# Designing a minibinder for a CO dehydrogenase flavoprotein domain

The target is a CO dehydrogenase flavoprotein C-terminal domain-containing protein from Alphaproteobacteria, possibly just one domain of it.

Target sequence: MHITERDGTFTAQHVTGPTHNMLRLTVGRGSPQEFAVTVLPAVGECRHHEGLTAEEVIPAIRSGLADANAALKADYVIKAAEIVENDSRQRGIYEYLTRKIIEKAAETPLA

Starting binder: MSERERAEIYFEDTLEDIAMDLKLEFGLSDEAAREIVAYYRPRLRELHARHPPSFDPRRNPWYDTPEGREVWEEILARAREEARREAAQ

Backbone model:
């Protein structure tokens, strides 16, 4: 997995065998808040009949954030999220990617 | 950080990602997924060394090879067998 950061926005890319998932999160600190999930257009060839939806990933992102904050004893919040329409539909992948992004954020000063 | 140290970090991240895929795809325990990855670690290290990481989000350099696809299929077969074994308990 590869995580890059620019101005508090982290991009995680998970590619193993035939699976691929991208998650981009804009991370901050503060009180819990709602956040928008943007579904970016499909990239490359797609094997799924239906694209991913914002609604199906939000609970996983929230769970990953909660787990990471608990482990780090921190108060990170997510301000915005981006996913790719034709990425792999795997249970738990967005929870995993969220946790890894927040761990990376803990290593990187936020403005 | 040296190029060798960076390459080792990328390799270990790849192993973690594979173990996670096995857990997500087959419902394996963390222990079972990690044991499968540990068994294939020497072959995965050779593949990873010959096919360095790409930053293209749609590319898996080692999977895009006949030998990489063969190793992947062996990993999946072992994961399926382990999932059947765990389900029978």
């Amino acid at each position: 997995m590869h995580i890059t950061e620019r101005d508090g926005t982290f991009t995680a890319q998970h590619v193993t065998g035939p699976t691929h998932n991208m998650l981009r999160l804009t991370v901050g600190r503060g009180s819990p808040q709602e956040f928008a999930v943007t579904v970016l257009p499909a990239v490359g060839e797609c094997r799924h009949h239906e694209g991913l939806t914002a609604e199906e990933v939000i609970p996983a992102i929230r769970s990953g954030l909660a787990d990471a904050n608990a482990a780090l004893k921190a108060d990170y919040v997510i301000k915005a999220a981006e996913i790719v329409e034709n990425d792999s539909r795997q249970r738990g992948i967005y929870e995993y990617l969220t946790r890894k992004i927040i761990e990376k954020a803990a290593e990187t000063p936020l403005a | 950080m040296s190029e060798r140290e960076r390459a080792e970090i990328y390799f270990e991240d790849t192993l973690e990602d594979i173990a996670m895929d096995l857990k997500l795809e087959f419902g394996l325990s963390d222990e079972a997924a990690r044991e499968i990855v540990a068994y294939y670690r020497p072959r995965l290290r050779e593949l990873h060394a010959r096919h360095p990481p790409s930053f293209d989000p749609r590319r898996n350099p080692w999977y895009d090879t006949p030998e990489g696809r063969e190793v992947w299929e062996e990993i999946l077969a072992r994961a399926r067998e382990e999932a059947r074994r765990e389900a029978a308990q």

The site includes the target's N-terminal Met1, a strand carrying His14, the loop from Thr16 to Thr19, and a helix carrying Ile93 and Tyr96. The 89-residue binder lays its first helix across this surface, with further contacts from a loop and its third helix. All structures and binding changes here are computed predictions, not laboratory measurements. Each step alters one binder residue in the best design so far.

1. Is there any binding benefit from Phe55 to Tyr? Result: No benefit and no harm are predicted. Neither ring at this loop position holds a contact with the target, although binder Asn60 now meets target Val15.

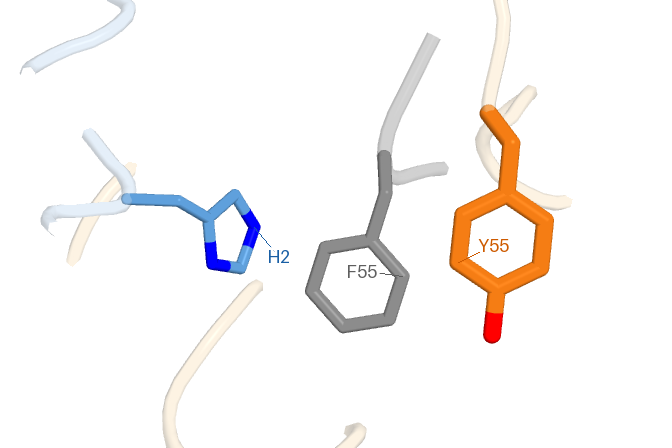
Phe55 to Tyr, with the old side chain in gray, the new one in orange and target His2 in blue. Here and below, any dashes link polar atoms that lie close in one sampled model; the text counts only contacts that most of the models share.

2. Does Met20 to Trp reduce the binder's affinity? Result: Yes, predicted affinity falls. The first-helix methionine rests against target Tyr96, whereas the tryptophan variant cannot be placed reliably. The bulky ring is probably too large for this spot.

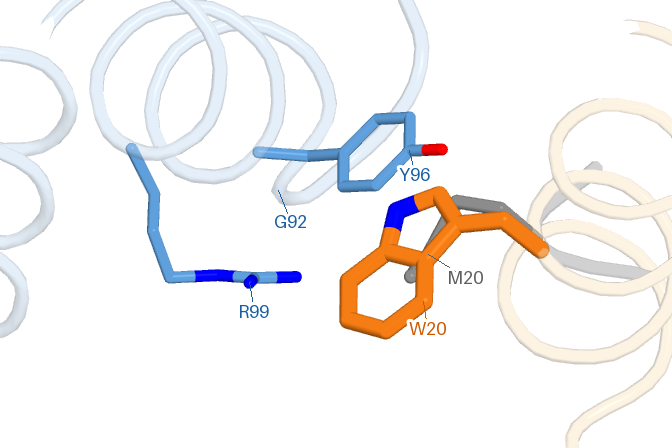
Met20 to Trp, with target Gly92, Tyr96 and Arg99.

3. Could Glu73 to Asp weaken the interaction? Result: Unlikely; it is expected to stay similar. Neither acid engages the target from this third-helix position. Binder Asp21 loses its hydrogen bond to target Thr19 at no evident cost.

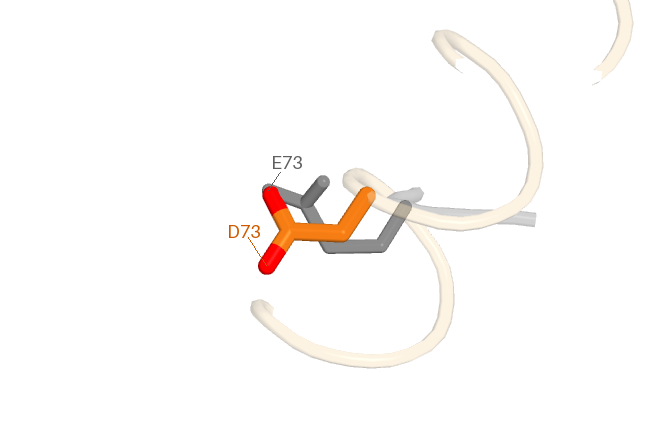
Glu73 to Asp, with no target residue near enough to show.

4. Does Glu16 to Asp bring any binding benefit? Result: None is predicted, nor any harm. The shorter acid gives up the salt bridge from the first helix to target Lys100, which suggests that this pairing contributes little.

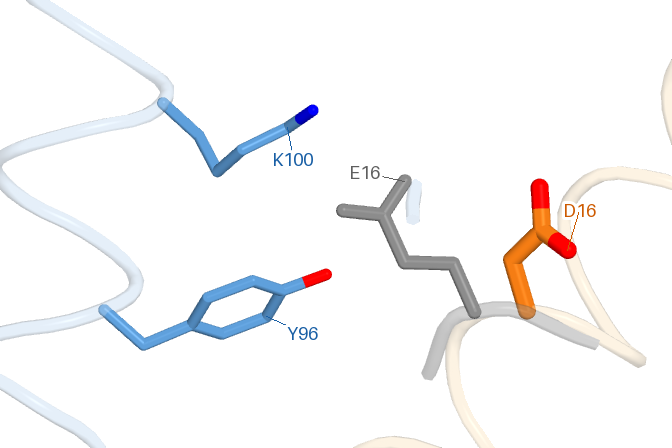
Glu16 to Asp, with target Tyr96 and Lys100.

5. Does Asp13 to Glu reduce affinity? Result: No, modelled affinity stays about level. Both acids only graze target Met1 from the first helix, so the extra length finds no new partner. Elsewhere, binder Asn60 picks up target Val15.

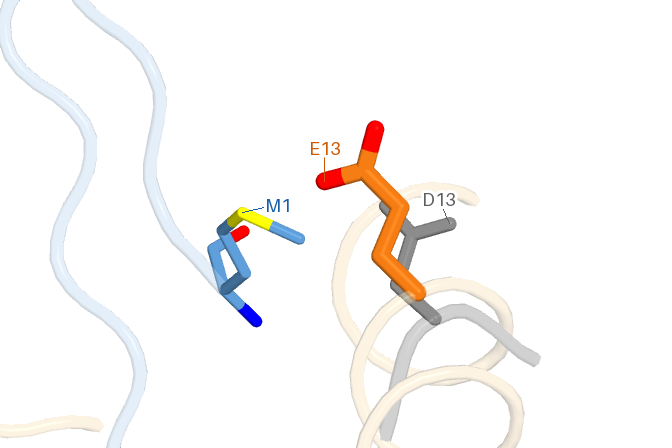
Asp13 to Glu, with target Met1.

6. Could Met20 to Asp weaken the interaction? Result: Unlikely; it is predicted to strengthen it. Methionine lies against target Tyr96 alone, while aspartate touches and hydrogen-bonds to both His14 and Tyr96. A compact side chain may fit better against these rings.

The neighbours also rearrange. Binder Asp17 trades its hydrogen bond to target Tyr96 for one to the Val15 backbone, and binder Asp21 trades target His14 for Gln90. Binder Asn60 reaches target Gly17, and binder Glu16 loses its salt bridge. Asp20 is carried forward.

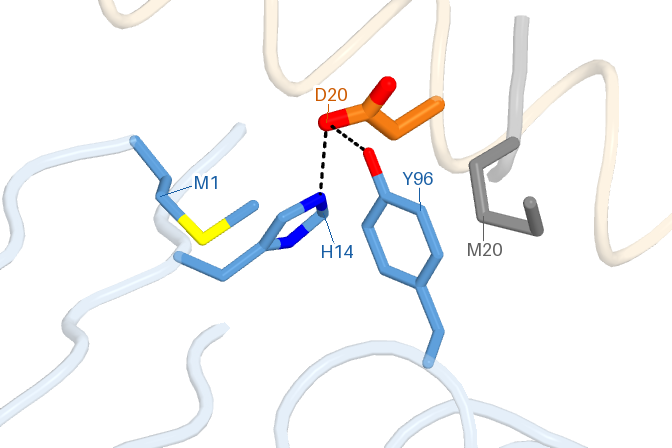
Met20 to Asp, with target Met1, His14 and Tyr96.

7. Is there any binding benefit from Asp17 to Gln? Result: None; it is a predicted liability. This first-helix aspartate nestles against target Met1, His14 and Val15, hydrogen-bonding to the backbones of Met1 and Val15. With glutamine, the binder's placement becomes uncertain. A longer, neutral group probably cannot reproduce those bonds.

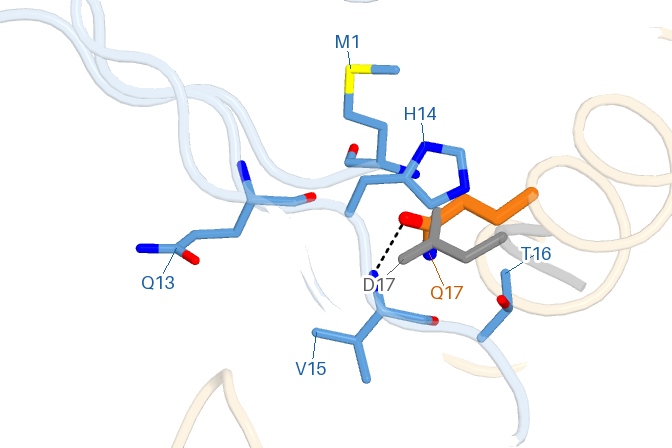
Asp17 to Gln, with target Met1, His14 and Val15.

8. Does Pro57 to Leu reduce affinity? Result: No, computed affinity is about the same. The loop proline only brushes target Gln13 and Val15, and leucine makes no lasting contact. Binder Asp20 and Asp21 lose some hydrogen bonding, perhaps offset by new contacts around target Thr16 and Gly17.

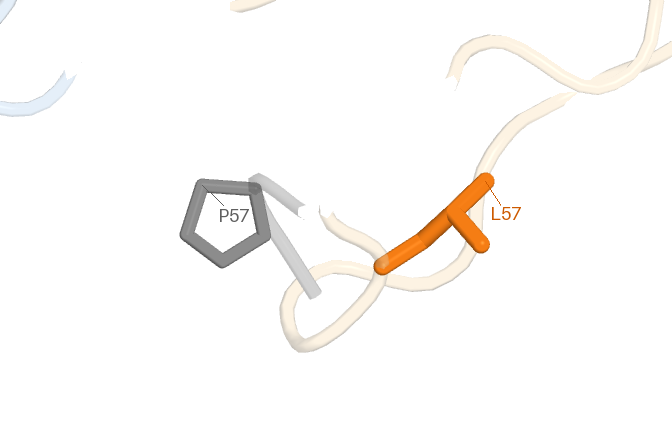
Pro57 to Leu, with the old binder overlaid on the new pose and no target residue near enough to show.

9. Could Asp20 to Leu weaken the interaction? Result: Unlikely; similar binding is predicted. Leucine still sits against target His14 and Tyr96, while binder Asp17 and Asp21 take over hydrogen bonding to His14. Fit at position 20 appears to matter more than charge. Asp20 stays.

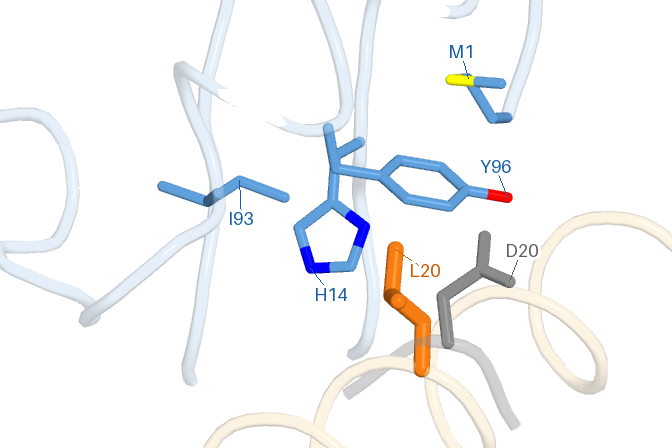
Asp20 to Leu, with target Met1, His14, Ile93 and Tyr96.

10. Does Asp13 to Tyr offer any binding benefit? Result: Yes, a predicted benefit. Aspartate hardly reaches target Met1 and His2, whereas tyrosine lies against both, plausibly because its broad ring covers more of the N-terminus. Binder Trp62 also meets target Gly17. The gain comes despite lost hydrogen bonds from binder Asp20 to target His14 and binder Asp21 to target Thr16. Tyr13 is kept.

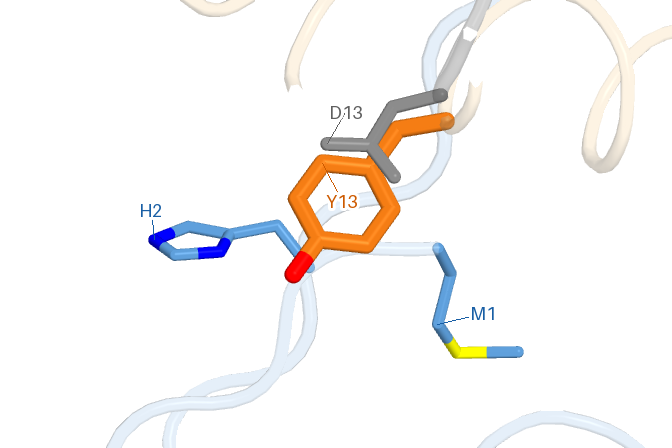
Asp13 to Tyr, with target Met1 and His2.

11. Does Arg58 to Glu reduce affinity? Result: Yes, it is expected to. The loop arginine leans on target Val43 and Val84 and forms a salt bridge with Asp87. Glutamate retains only Val43 and may be repelled by Asp87. Binder Asp17 also loses its packing against target Val15, and binder Asp21 its bond to target Thr19.

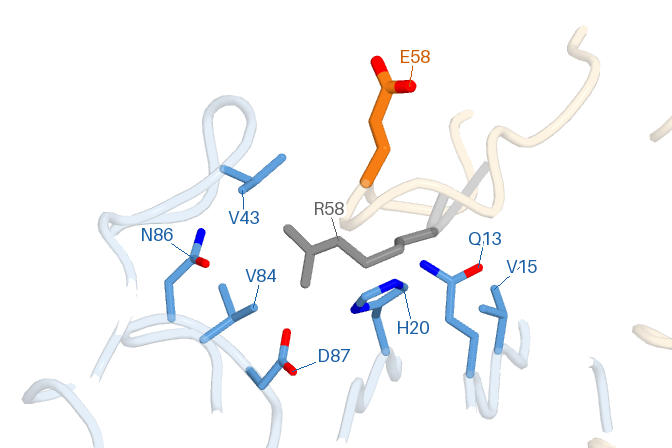
Arg58 to Glu, with target His20, Val43, Val84 and Asp87.

12. Could Asp21 to Thr weaken the interaction? Result: Unlikely; it is predicted to strengthen it greatly. This first-helix aspartate touches target Thr16 and hydrogen-bonds to Thr19 and Gln90. Threonine keeps only the Gln90 bond, but binder Asp20 regains its bond to target His14, and binder Glu25 bonds to the backbone of target Arg91. Burying a charge is costly, especially beside other acids, so a small neutral group may let the helix settle better. Thr21 joins the best design so far.

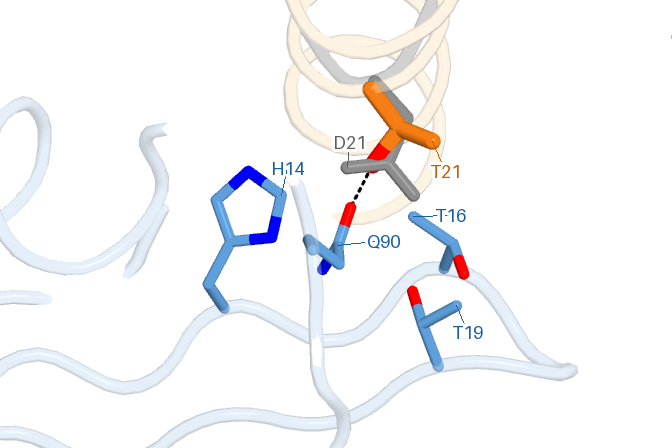
Asp21 to Thr, with target His14, Thr16, Thr19 and Gln90.

13. Is there any binding benefit from Arg58 to Ala? Result: Neither benefit nor harm is predicted. Arginine's contacts with target His20, Val43, Val84 and Asp87 give way to packing and a backbone hydrogen bond from alanine to target Gln13. Binder Pro57 and Arg59 take up target Val43 and His20, respectively, so the loop seems able to compensate.

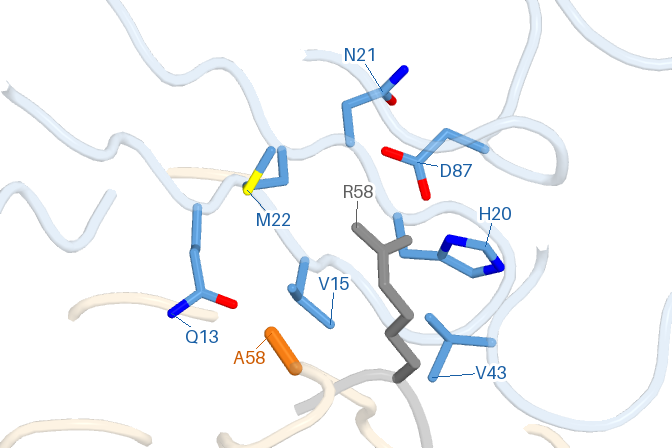
Arg58 to Ala, with target Gln13, His20, Val43 and Asp87.

14. Does Leu24 to Glu reduce affinity? Result: Yes, predicted affinity drops sharply. Leucine, on the first helix, covers target Ile93 and Tyr96, while glutamate finds no stable partner. The binder shifts, making new loop contacts as its Asp20 comes away from target His14 and Tyr96. This hydrophobic patch probably accommodates a charge poorly.

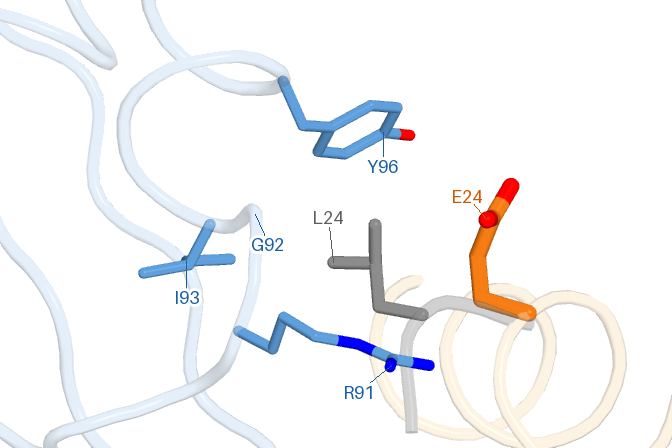
Leu24 to Glu, with target Arg91, Gly92, Ile93 and Tyr96.

15. Could Thr14 to Phe weaken the interaction? Result: Unlikely; modelled binding stays similar. Either side chain contacts target Thr16 from the first helix. New packing appears elsewhere, on target His2, Val15 and Gly92, and the contacts do not explain why it brings no gain.

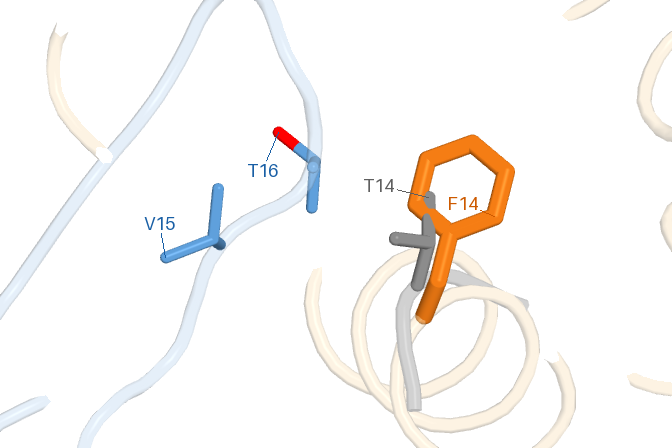
Thr14 to Phe, with target Val15 and Thr16.

16. Does Asp64 to Lys bring any binding benefit? Result: No benefit is expected, and no harm. The loop aspartate has no regular target partner, and lysine only skims target Glu45. The opposite charges probably meet too loosely to matter.

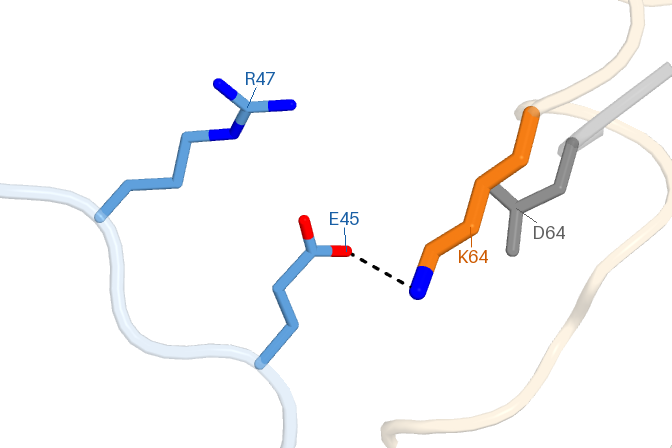
Asp64 to Lys, with target Glu45 and Arg47.

17. Does Tyr13 to Phe reduce affinity? Result: No, predicted affinity holds. Phenylalanine covers target Met1 and His2 as tyrosine does, with some reshuffling of contacts elsewhere. The ring therefore seems to be the useful part, and the hydroxyl dispensable. Tyr13 stays.

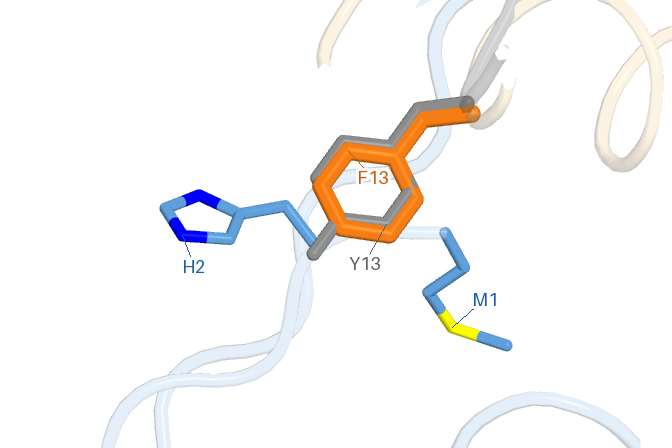
Tyr13 to Phe, with target Met1 and His2.

18. Could Asp20 to Val weaken the interaction? Result: Unlikely; computed binding is much the same. Valine gives up the hydrogen bonds to target His14 and Tyr96 but still touches both, while the backbone of binder Asp17 bonds to His14. As with leucine, modest size and contact with both rings appear sufficient.

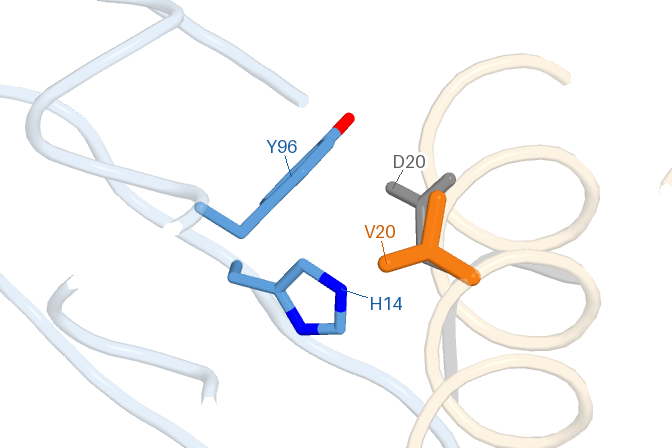
Asp20 to Val, with target His14 and Tyr96.

19. Is there any binding benefit from Asp17 to Val? Result: None; it is predicted to be a severe liability. Valine's side chain cannot make aspartate's hydrogen bonds to the target backbone at Met1 and Val15, and no dependable bound arrangement emerges. Together with the glutamine result, this suggests a need for a short carboxylate.

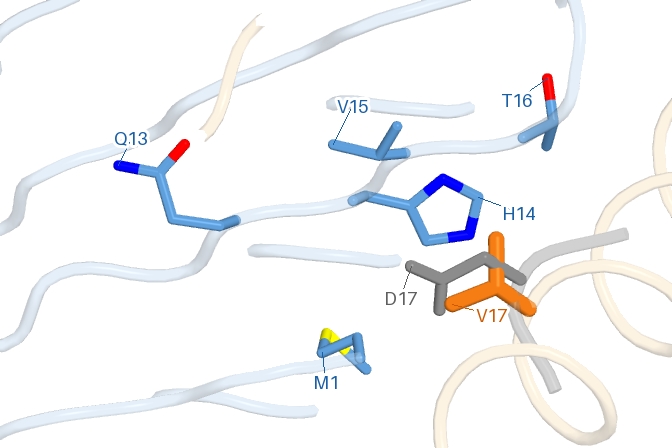
Asp17 to Val, with target Met1, His14 and Val15.

The best design overall combines Met20 to Asp, Asp13 to Tyr and Asp21 to Thr. It is predicted to bind far better than the starting binder, through a confidently modelled interface.

Final sequence: MSERERAEIYFEYTLEDIADTLKLEFGLSDEAAREIVAYYRPRLRELHARHPPSFDPRRNPWYDTPEGREVWEEILARAREEARREAAQ

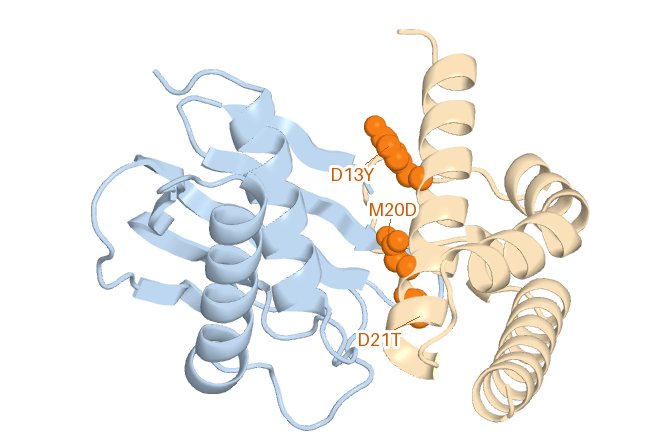
The whole final complex, with the target in pale blue, the binder in pale orange and the changed side chains as orange spheres.

The predictions favor a binder whose first helix carries the interface. They call for an aromatic ring at position 13 against target Met1 and His2, aspartate at 17 to bond with the target backbone, and a hydrophobic residue such as leucine at 24 over target Ile93 and Tyr96. Position 20 suits a compact side chain touching target His14 and Tyr96, with aspartate, leucine and valine faring alike. At 21, neutral threonine bonded to target Gln90 is much preferred to aspartate.

The binder's loop is more forgiving, and added contacts alone do not ensure a predicted gain. The changes to avoid are glutamine or valine at 17, tryptophan at 20, glutamate at 24, and an acid at 58 facing target Asp87.